This nanobody covers a mixed patch on its target, a TusA family protein from Oceanirhabdus, where one face of a helix lies beside an exposed strand. Proteins of this family are best known as small sulfur carriers. Binding effects here, like the structures themselves, are computed inferences, not laboratory observations.

Target sequence: MIQVDARGLACPQPIMKARDIIAENPQEFEIIVDTGAPKTNVPRFIKRSGYKVELIEKEDEVTIIARR

Starting binder sequence: QVQLVESGGGLVQAGDSLRLSCAASGRTSSILAMAWFRQAPGKEREFVAAIDLFFGDTYYADSVRGRFTISKDNAKNTVNLRMNSLKSEDTAIYYCAASRIYRYDGYYTPEDAAYWGQGTQVTVSS

Folding the sequences together gives this model.
Amino acid sequence: MIQVDARGLACPQPIMKARDIIAENPQEFEIIVDTGAPKTNVPRFIKRSGYKVELIEKEDEVTIIARR
Amino acid sequence: QVQLVESGGGLVQAGDSLRLSCAASGRTSSILAMAWFRQAPGKEREFVAAIDLFFGDTYYADSVRGRFTISKDNAKNTVNLRMNSLKSEDTAIYYCAASRIYRYDGYYTPEDAAYWGQGTQVTVSS
């Protein structure tokens, strides 16, 4: 499963990383983002791209798990 | 920390309606879903309904689907459970729970809850 760390990146960089992963058409992947704006924007982008998403929030990060 | 305070429980007759409320306070930004669970005497705590706070989708246990409605009041930072057509089988302590997990299928277990309310009793007499 593809796993990408997108913490420490300013918007729109986390979305761009998710877009690049999705362009490879994976059945599943994980991406880790900071709890700021990427927490909201990245899962919405992934869901709009046709994936079922799950989020797990810890104190300083959110793991987004995507499956189709 | 997050504090959850339930209200609205009581004694009602079968066929009646009741509205439970759960007010969340504290560091609520980390809450991705809120749910209602219930526990009848001699039974395990069971899932009733959930609302995800990220996309706004609602989910229900089969036993309450069509009778109960979960909703969020954005102005008051509260989640409500409207319970219609109550049956004696609905008698239980109802617990509000908040989770730091978003699940796409809406099925939450007690282990998913990071925070619990104190519970409110609902008693349905025939």

Residues are numbered sequentially along each chain, so the binder's numbers don't follow an antibody numbering scheme. On the target, the helix offers K39, T40, P43, R44 and K47: mostly basic, with a small greasy spot at P43. The strand offers K52, V53, E54, L55, I56 and E57, where acidic and hydrophobic side chains are interspersed. The binder meets this surface with its three variable loops, CDR1, CDR2 and CDR3. For the starting binder, which is the first parent sequence, the modelling doesn't settle on a reliable placement, so its contacts can't be listed.

## Trial 1: F55P

The mutation F55P changes the middle of CDR2. It is probably a worse binder by prediction, and the parent sequence stays as it is. Neither version has a placement firm enough to read contacts from, so the structures don't explain the result. One possible reason is that proline gives up the large aromatic ring of phenylalanine.

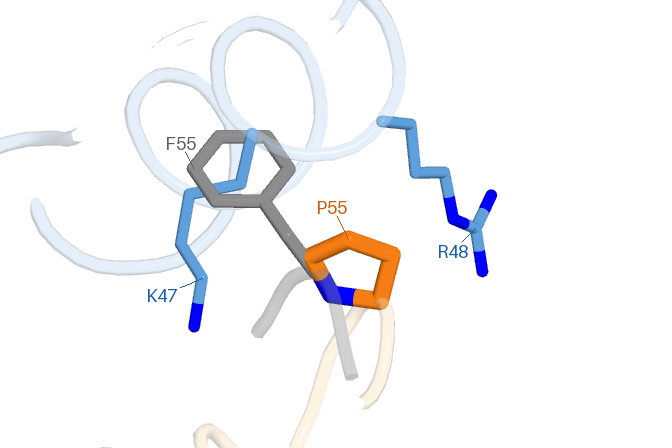
F55P, with the old binder laid onto the new pose: old side chain gray, new one orange, and the target's K47 and R48 blue. These views use one predicted model apiece and draw its polar contacts as dashes; some don't hold up in repeat predictions, and the text doesn't count them.

## Trial 2: F54E

F54E alters the neighboring CDR2 residue, replacing an aromatic side chain with an acidic one. Target binding is predicted to be diminished, and the parent sequence is kept. Again there is no dependable interface on either side of the comparison. The basic helix might seem to invite an acid, but the loss of a hydrophobic side chain may matter more here.

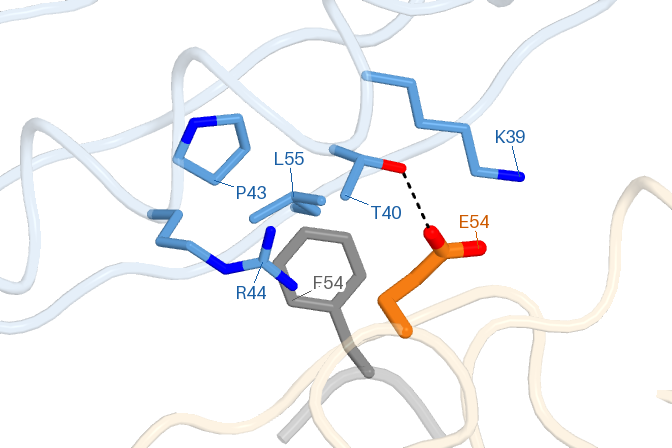
F54E in close-up, with K39, T40, P43, R44 and L55 of the target.

## Trial 3: Y102L

Y102L sits in CDR3 and exchanges a tyrosine for a leucine. The mutation is computed to stabilize the complex with the target, and it becomes part of the parent sequence. The binder now has a readable pose: L102 nestles against the target's L55, and the two residues also share a hydrogen bond between their backbones. Since the earlier contacts of Y102 are unknown, it can't be said which of these are new. Two aliphatic side chains meeting is a plausible reason for the gain.

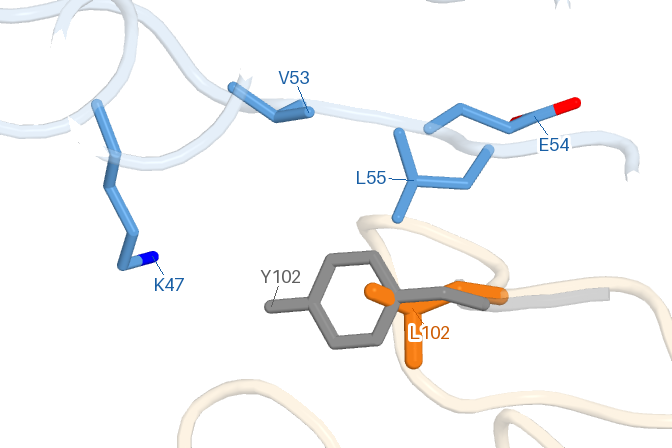
Y102L in close-up, with K47, V53, E54 and L55 of the target.

## Trial 4: F54I

F54I returns to CDR2 and puts a smaller, aliphatic side chain where the phenylalanine was. It is probably a much better binder, according to the prediction, and it joins the parent sequence. F54 lies against K39, T40, P43, R44 and L55 of the target. I54 touches only K39 and L55, while its backbone keeps the hydrogen bond to R44. Elsewhere, the binder's L32 comes to rest on E57. Fewer contacts at the mutated position accompany a large predicted gain, so contact number doesn't explain it; the smaller side chain may simply suit the space better.

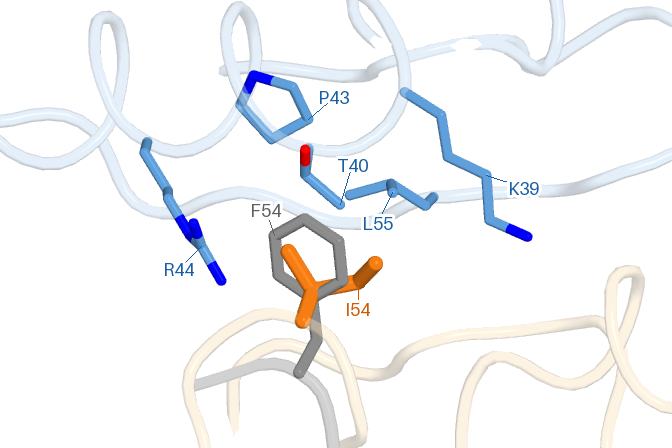
F54I in close-up, with K39, T40, P43, R44 and L55 of the target.

## Trial 5: D57E

D57E, at the far end of CDR2, keeps the negative charge and lengthens the side chain. Target binding is predicted to be enhanced, and the parent sequence takes up the mutation. Both the aspartate and the glutamate form a salt bridge with the target's K47, so the listed contact is the same before and after. The extra length of glutamate may help it reach the lysine, though the contacts alone don't show this.

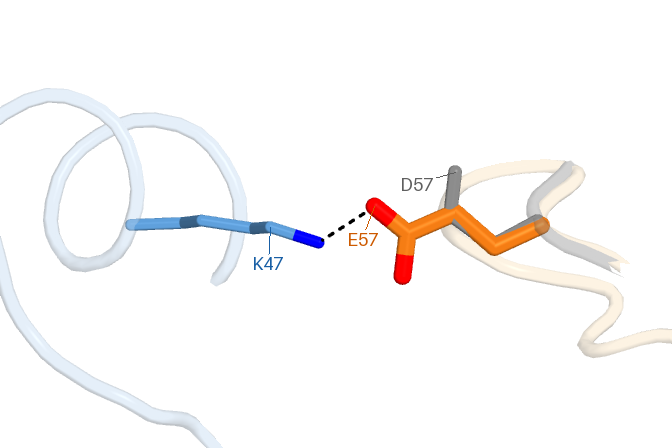
D57E in close-up, with K47 of the target.

## Trial 6: I54Q

I54Q makes the CDR2 side chain polar. The mutation is expected to destabilize the complex with the target, so the parent sequence retains I54. The isoleucine rests on K39 and L55, and its backbone bonds to R44. Q54 keeps only the contact with L55, and the binder's F55 also loses its hold on V53. A polar amide is probably a poorer partner for L55 than an aliphatic side chain.

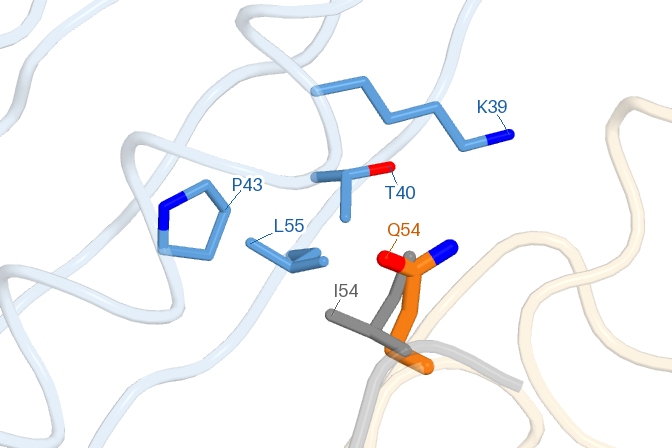
I54Q in close-up, with K39, T40, P43 and L55 of the target.

## Trial 7: I54F

I54F restores the phenylalanine of the starting binder, now in the presence of E57. It is probably a worse binder in the model's view, and I54 stays in the parent sequence. F54 regains the broad contact with K39, T40, P43, R44 and L55, and the backbone bond to R44 persists. The binder's I101 also reaches I56, but L32 leaves E57 and F55 leaves V53. The larger ring may gain its own contacts at the expense of its neighbors'.

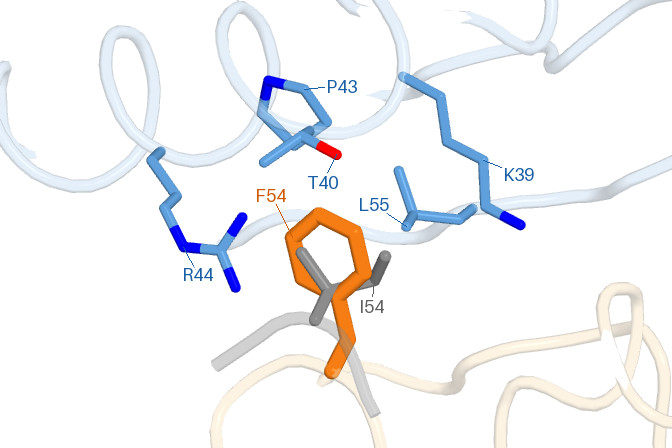
I54F in close-up, with K39, T40, P43, R44 and L55 of the target.

## Trial 8: F55W

F55W enlarges the aromatic side chain next door in CDR2. Target binding is predicted to be strongly diminished, and the parent sequence keeps F55. The phenylalanine lies against P43, R44, K47 and V53; the tryptophan holds the three helix residues but loses V53 on the strand. The neighboring I54 suffers too, losing its contacts with K39 and L55 and its backbone bond to R44. The extra bulk of tryptophan may be what disturbs this part of the loop.

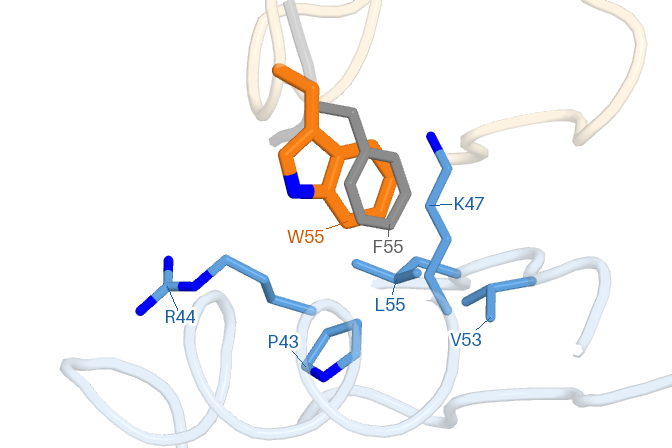
F55W in close-up, with P43, R44, K47, V53 and L55 of the target.

## Trial 9: R100I

R100I removes a positive charge near the start of CDR3. It is computed to destabilize the complex with the target by a large margin, so R100 remains in the parent sequence. The one listed contact, a hydrogen bond between the backbones of this residue and the target's E57, survives the change. The contacts therefore don't account for the drop. Losing a positive charge close to an acidic residue is one possible reason.

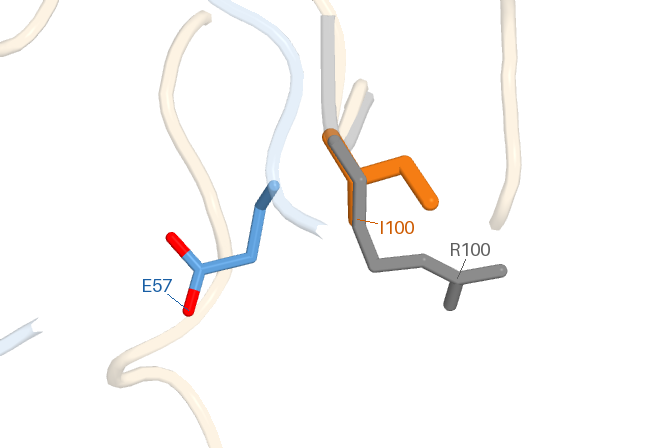
R100I in close-up, with E57 of the target.

## Trial 10: Y104D

Y104D replaces a CDR3 tyrosine with a short acidic residue. It is probably a much worse binder, as predicted, and the parent sequence is unchanged. Y104 lies across K52 and E54 on the strand, and its backbone forms a hydrogen bond to E54. With D104 the model no longer commits to a pose, so no replacement contacts can be named. Bringing a negative charge toward E54 may contribute.

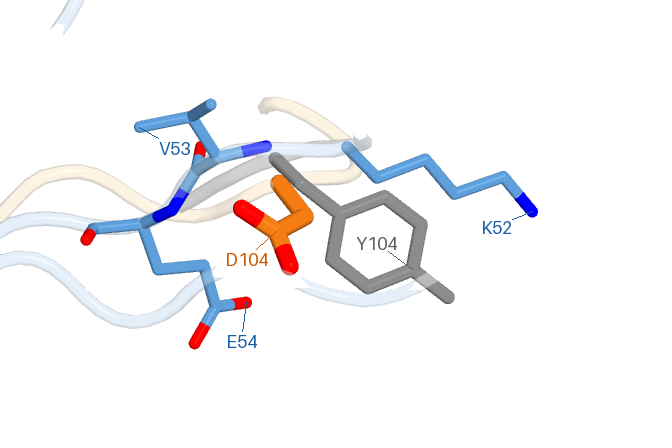
Y104D, with the variant laid onto the earlier design's pose, beside K52, V53 and E54 of the target.

## Trial 11: R103G

R103G strips the side chain from another CDR3 arginine. Target binding is predicted to be greatly diminished, and R103 stays in the parent sequence. In the parent's pose the arginine makes only slight contact with the target's E54, yet without it the placement becomes unreliable. The lost positive charge, which would complement E54, is a reasonable suspect.

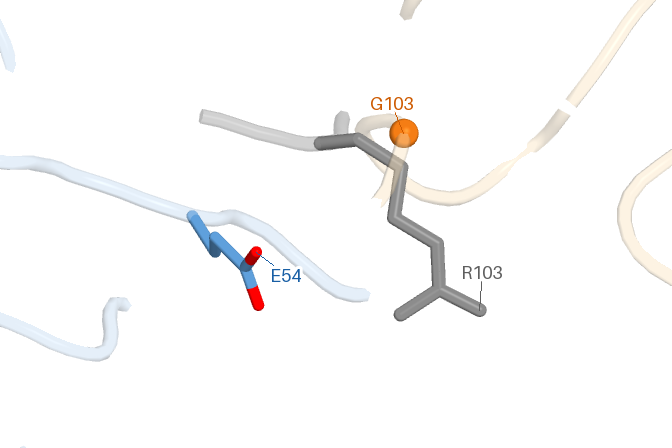
R103G, with the variant laid onto the earlier design's pose, beside E54 of the target.

## Trial 12: L53S

L53S swaps a greasy CDR2 side chain for a small polar one. The mutation is predicted to stabilize the complex with the target, and the parent sequence now carries S53. Neither residue keeps a lasting contact with the target, so the interface offers no direct explanation. A polar side chain may be more at ease than leucine at a position that doesn't touch the partner.

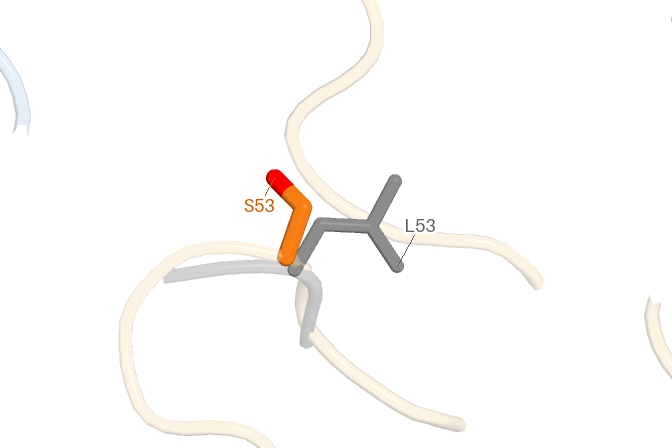
L53S in close-up, with no target residue near enough to be drawn.

## Trial 13: R100L

R100L tests a second aliphatic side chain at this CDR3 position. It is probably a worse binder by computation, and the parent sequence holds on to R100. As with isoleucine, the backbone bond to E57 remains. The binder's L32 even gains contact with I56, which doesn't explain a decline. The missing positive charge near E57 is again a possible cause, and it is common to both aliphatic variants.

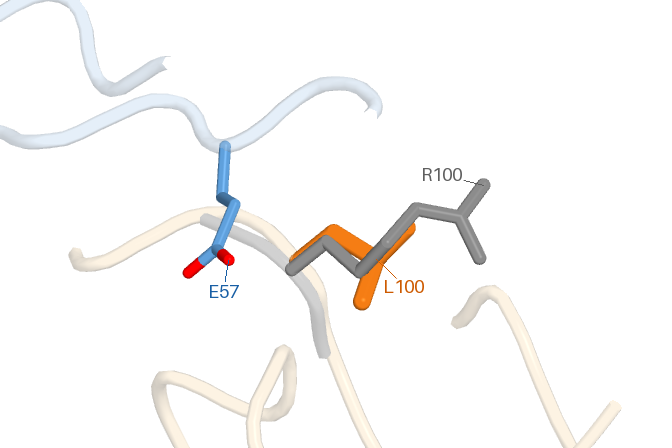
R100L in close-up, with E57 of the target.

## Trial 14: I54W

I54W places the largest aromatic side chain at the CDR2 position. Target binding is predicted to be severely diminished, and I54 is retained. In the current parent sequence, I54 touches K39, P43 and L55, and its backbone bonds to R44. With W54 no trustworthy pose emerges, so the fate of those contacts is unknown. Sheer size is the likeliest difficulty.

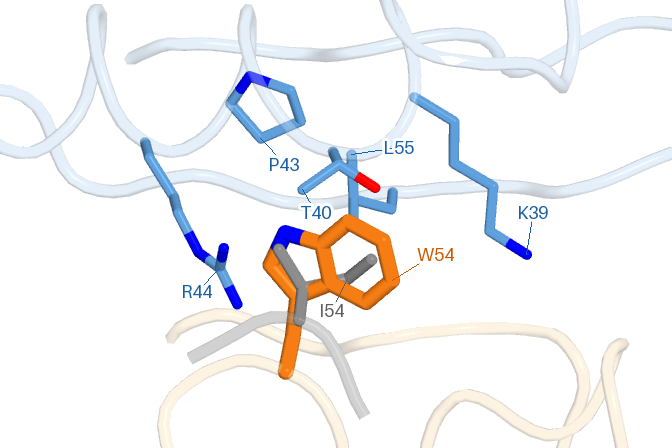
I54W in close-up, with K39, T40, P43, R44 and L55 of the target.

## Trial 15: I54Y

I54Y offers an aromatic ring with a hydroxyl group at the same place. It is expected to destabilize the complex with the target strongly, and the parent sequence stands. On paper the tyrosine does more than the isoleucine: its side chain hydrogen-bonds to the backbone of K39 and T40, it lies against K39, T40, P43, R44 and L55, and the backbone bond to R44 remains. The binder's I101 also meets I56. These additions don't explain the loss, though a ring may again be too large here.

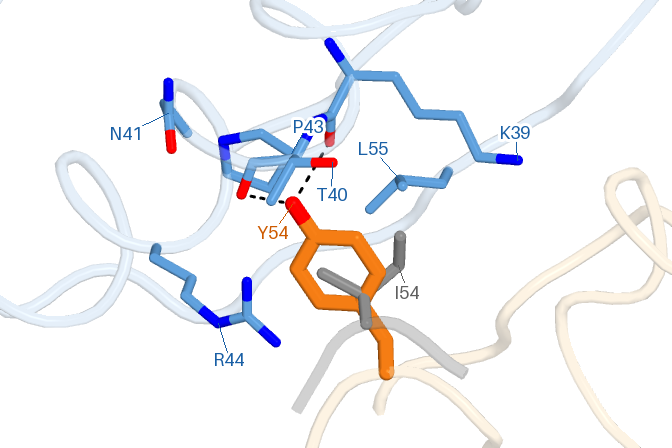
I54Y in close-up, with K39, T40, N41, P43, R44 and L55 of the target.

## Trial 16: L32D

L32D puts an acid in CDR1 in place of a leucine. It is probably a much worse binder, the prediction suggests, and L32 stays. The leucine rests on L55 and E57 of the strand; with D32 the pose is no longer dependable. A negative charge facing E57 is likely to be unwelcome.

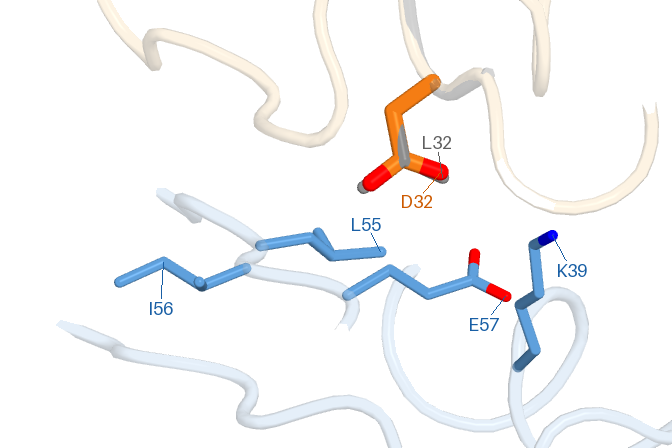
L32D, with the variant laid onto the earlier design's pose, beside K39, L55, I56 and E57 of the target.

## What this surface asks of a binder

The overall best design is the parent sequence that stands after the last trial, carrying Y102L, F54I, D57E and L53S. It is predicted to bind far better than the starting binder, and its modelled interface is well defined.

Final binder sequence: QVQLVESGGGLVQAGDSLRLSCAASGRTSSILAMAWFRQAPGKEREFVAAIDSIFGETYYADSVRGRFTISKDNAKNTVNLRMNSLKSEDTAIYYCAASRILRYDGYYTPEDAAYWGQGTQVTVSS

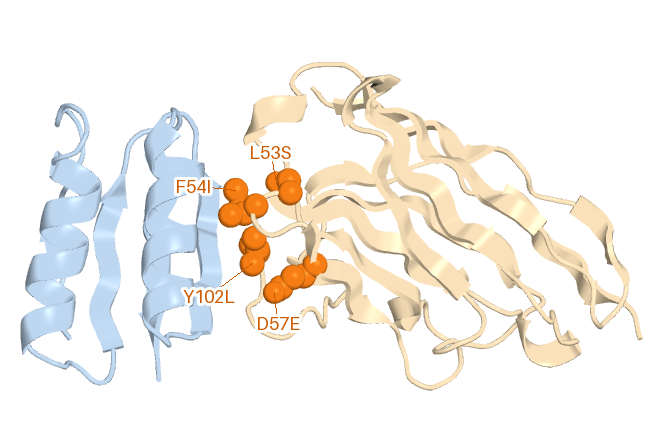
The whole final complex, target pale blue and binder pale orange, with the side chains that differ from the start as orange spheres.

In CDR2, the predictions favor a mid-sized aliphatic side chain at position 54, against K39, P43 and L55. Phenylalanine, tyrosine and tryptophan all fare worse there, as does polar glutamine. Position 55 favors phenylalanine, which bridges the helix and V53; proline and tryptophan both lose ground. Position 57 favors an acid for K47, with glutamate ahead of aspartate. Position 53, away from the target, favors serine over leucine.

The strand is served by CDR1 and CDR3. Leucine is favored over tyrosine at 102, against L55, and over aspartate at 32, beside L55 and E57. Arginine is favored at 100, near E57, and at 103, where the final model shows a salt bridge with E54. Only glycine is tried at 103, so the value of the charge itself isn't isolated. Tyrosine at 104 covers K52 and E54, with aspartate the only alternative tested.

The predictions therefore advise against acids facing E54 and E57, and against large rings at position 54. They also caution against counting contacts: I54F and I54Y touch more of the target than isoleucine does, yet both are predicted to bind less well.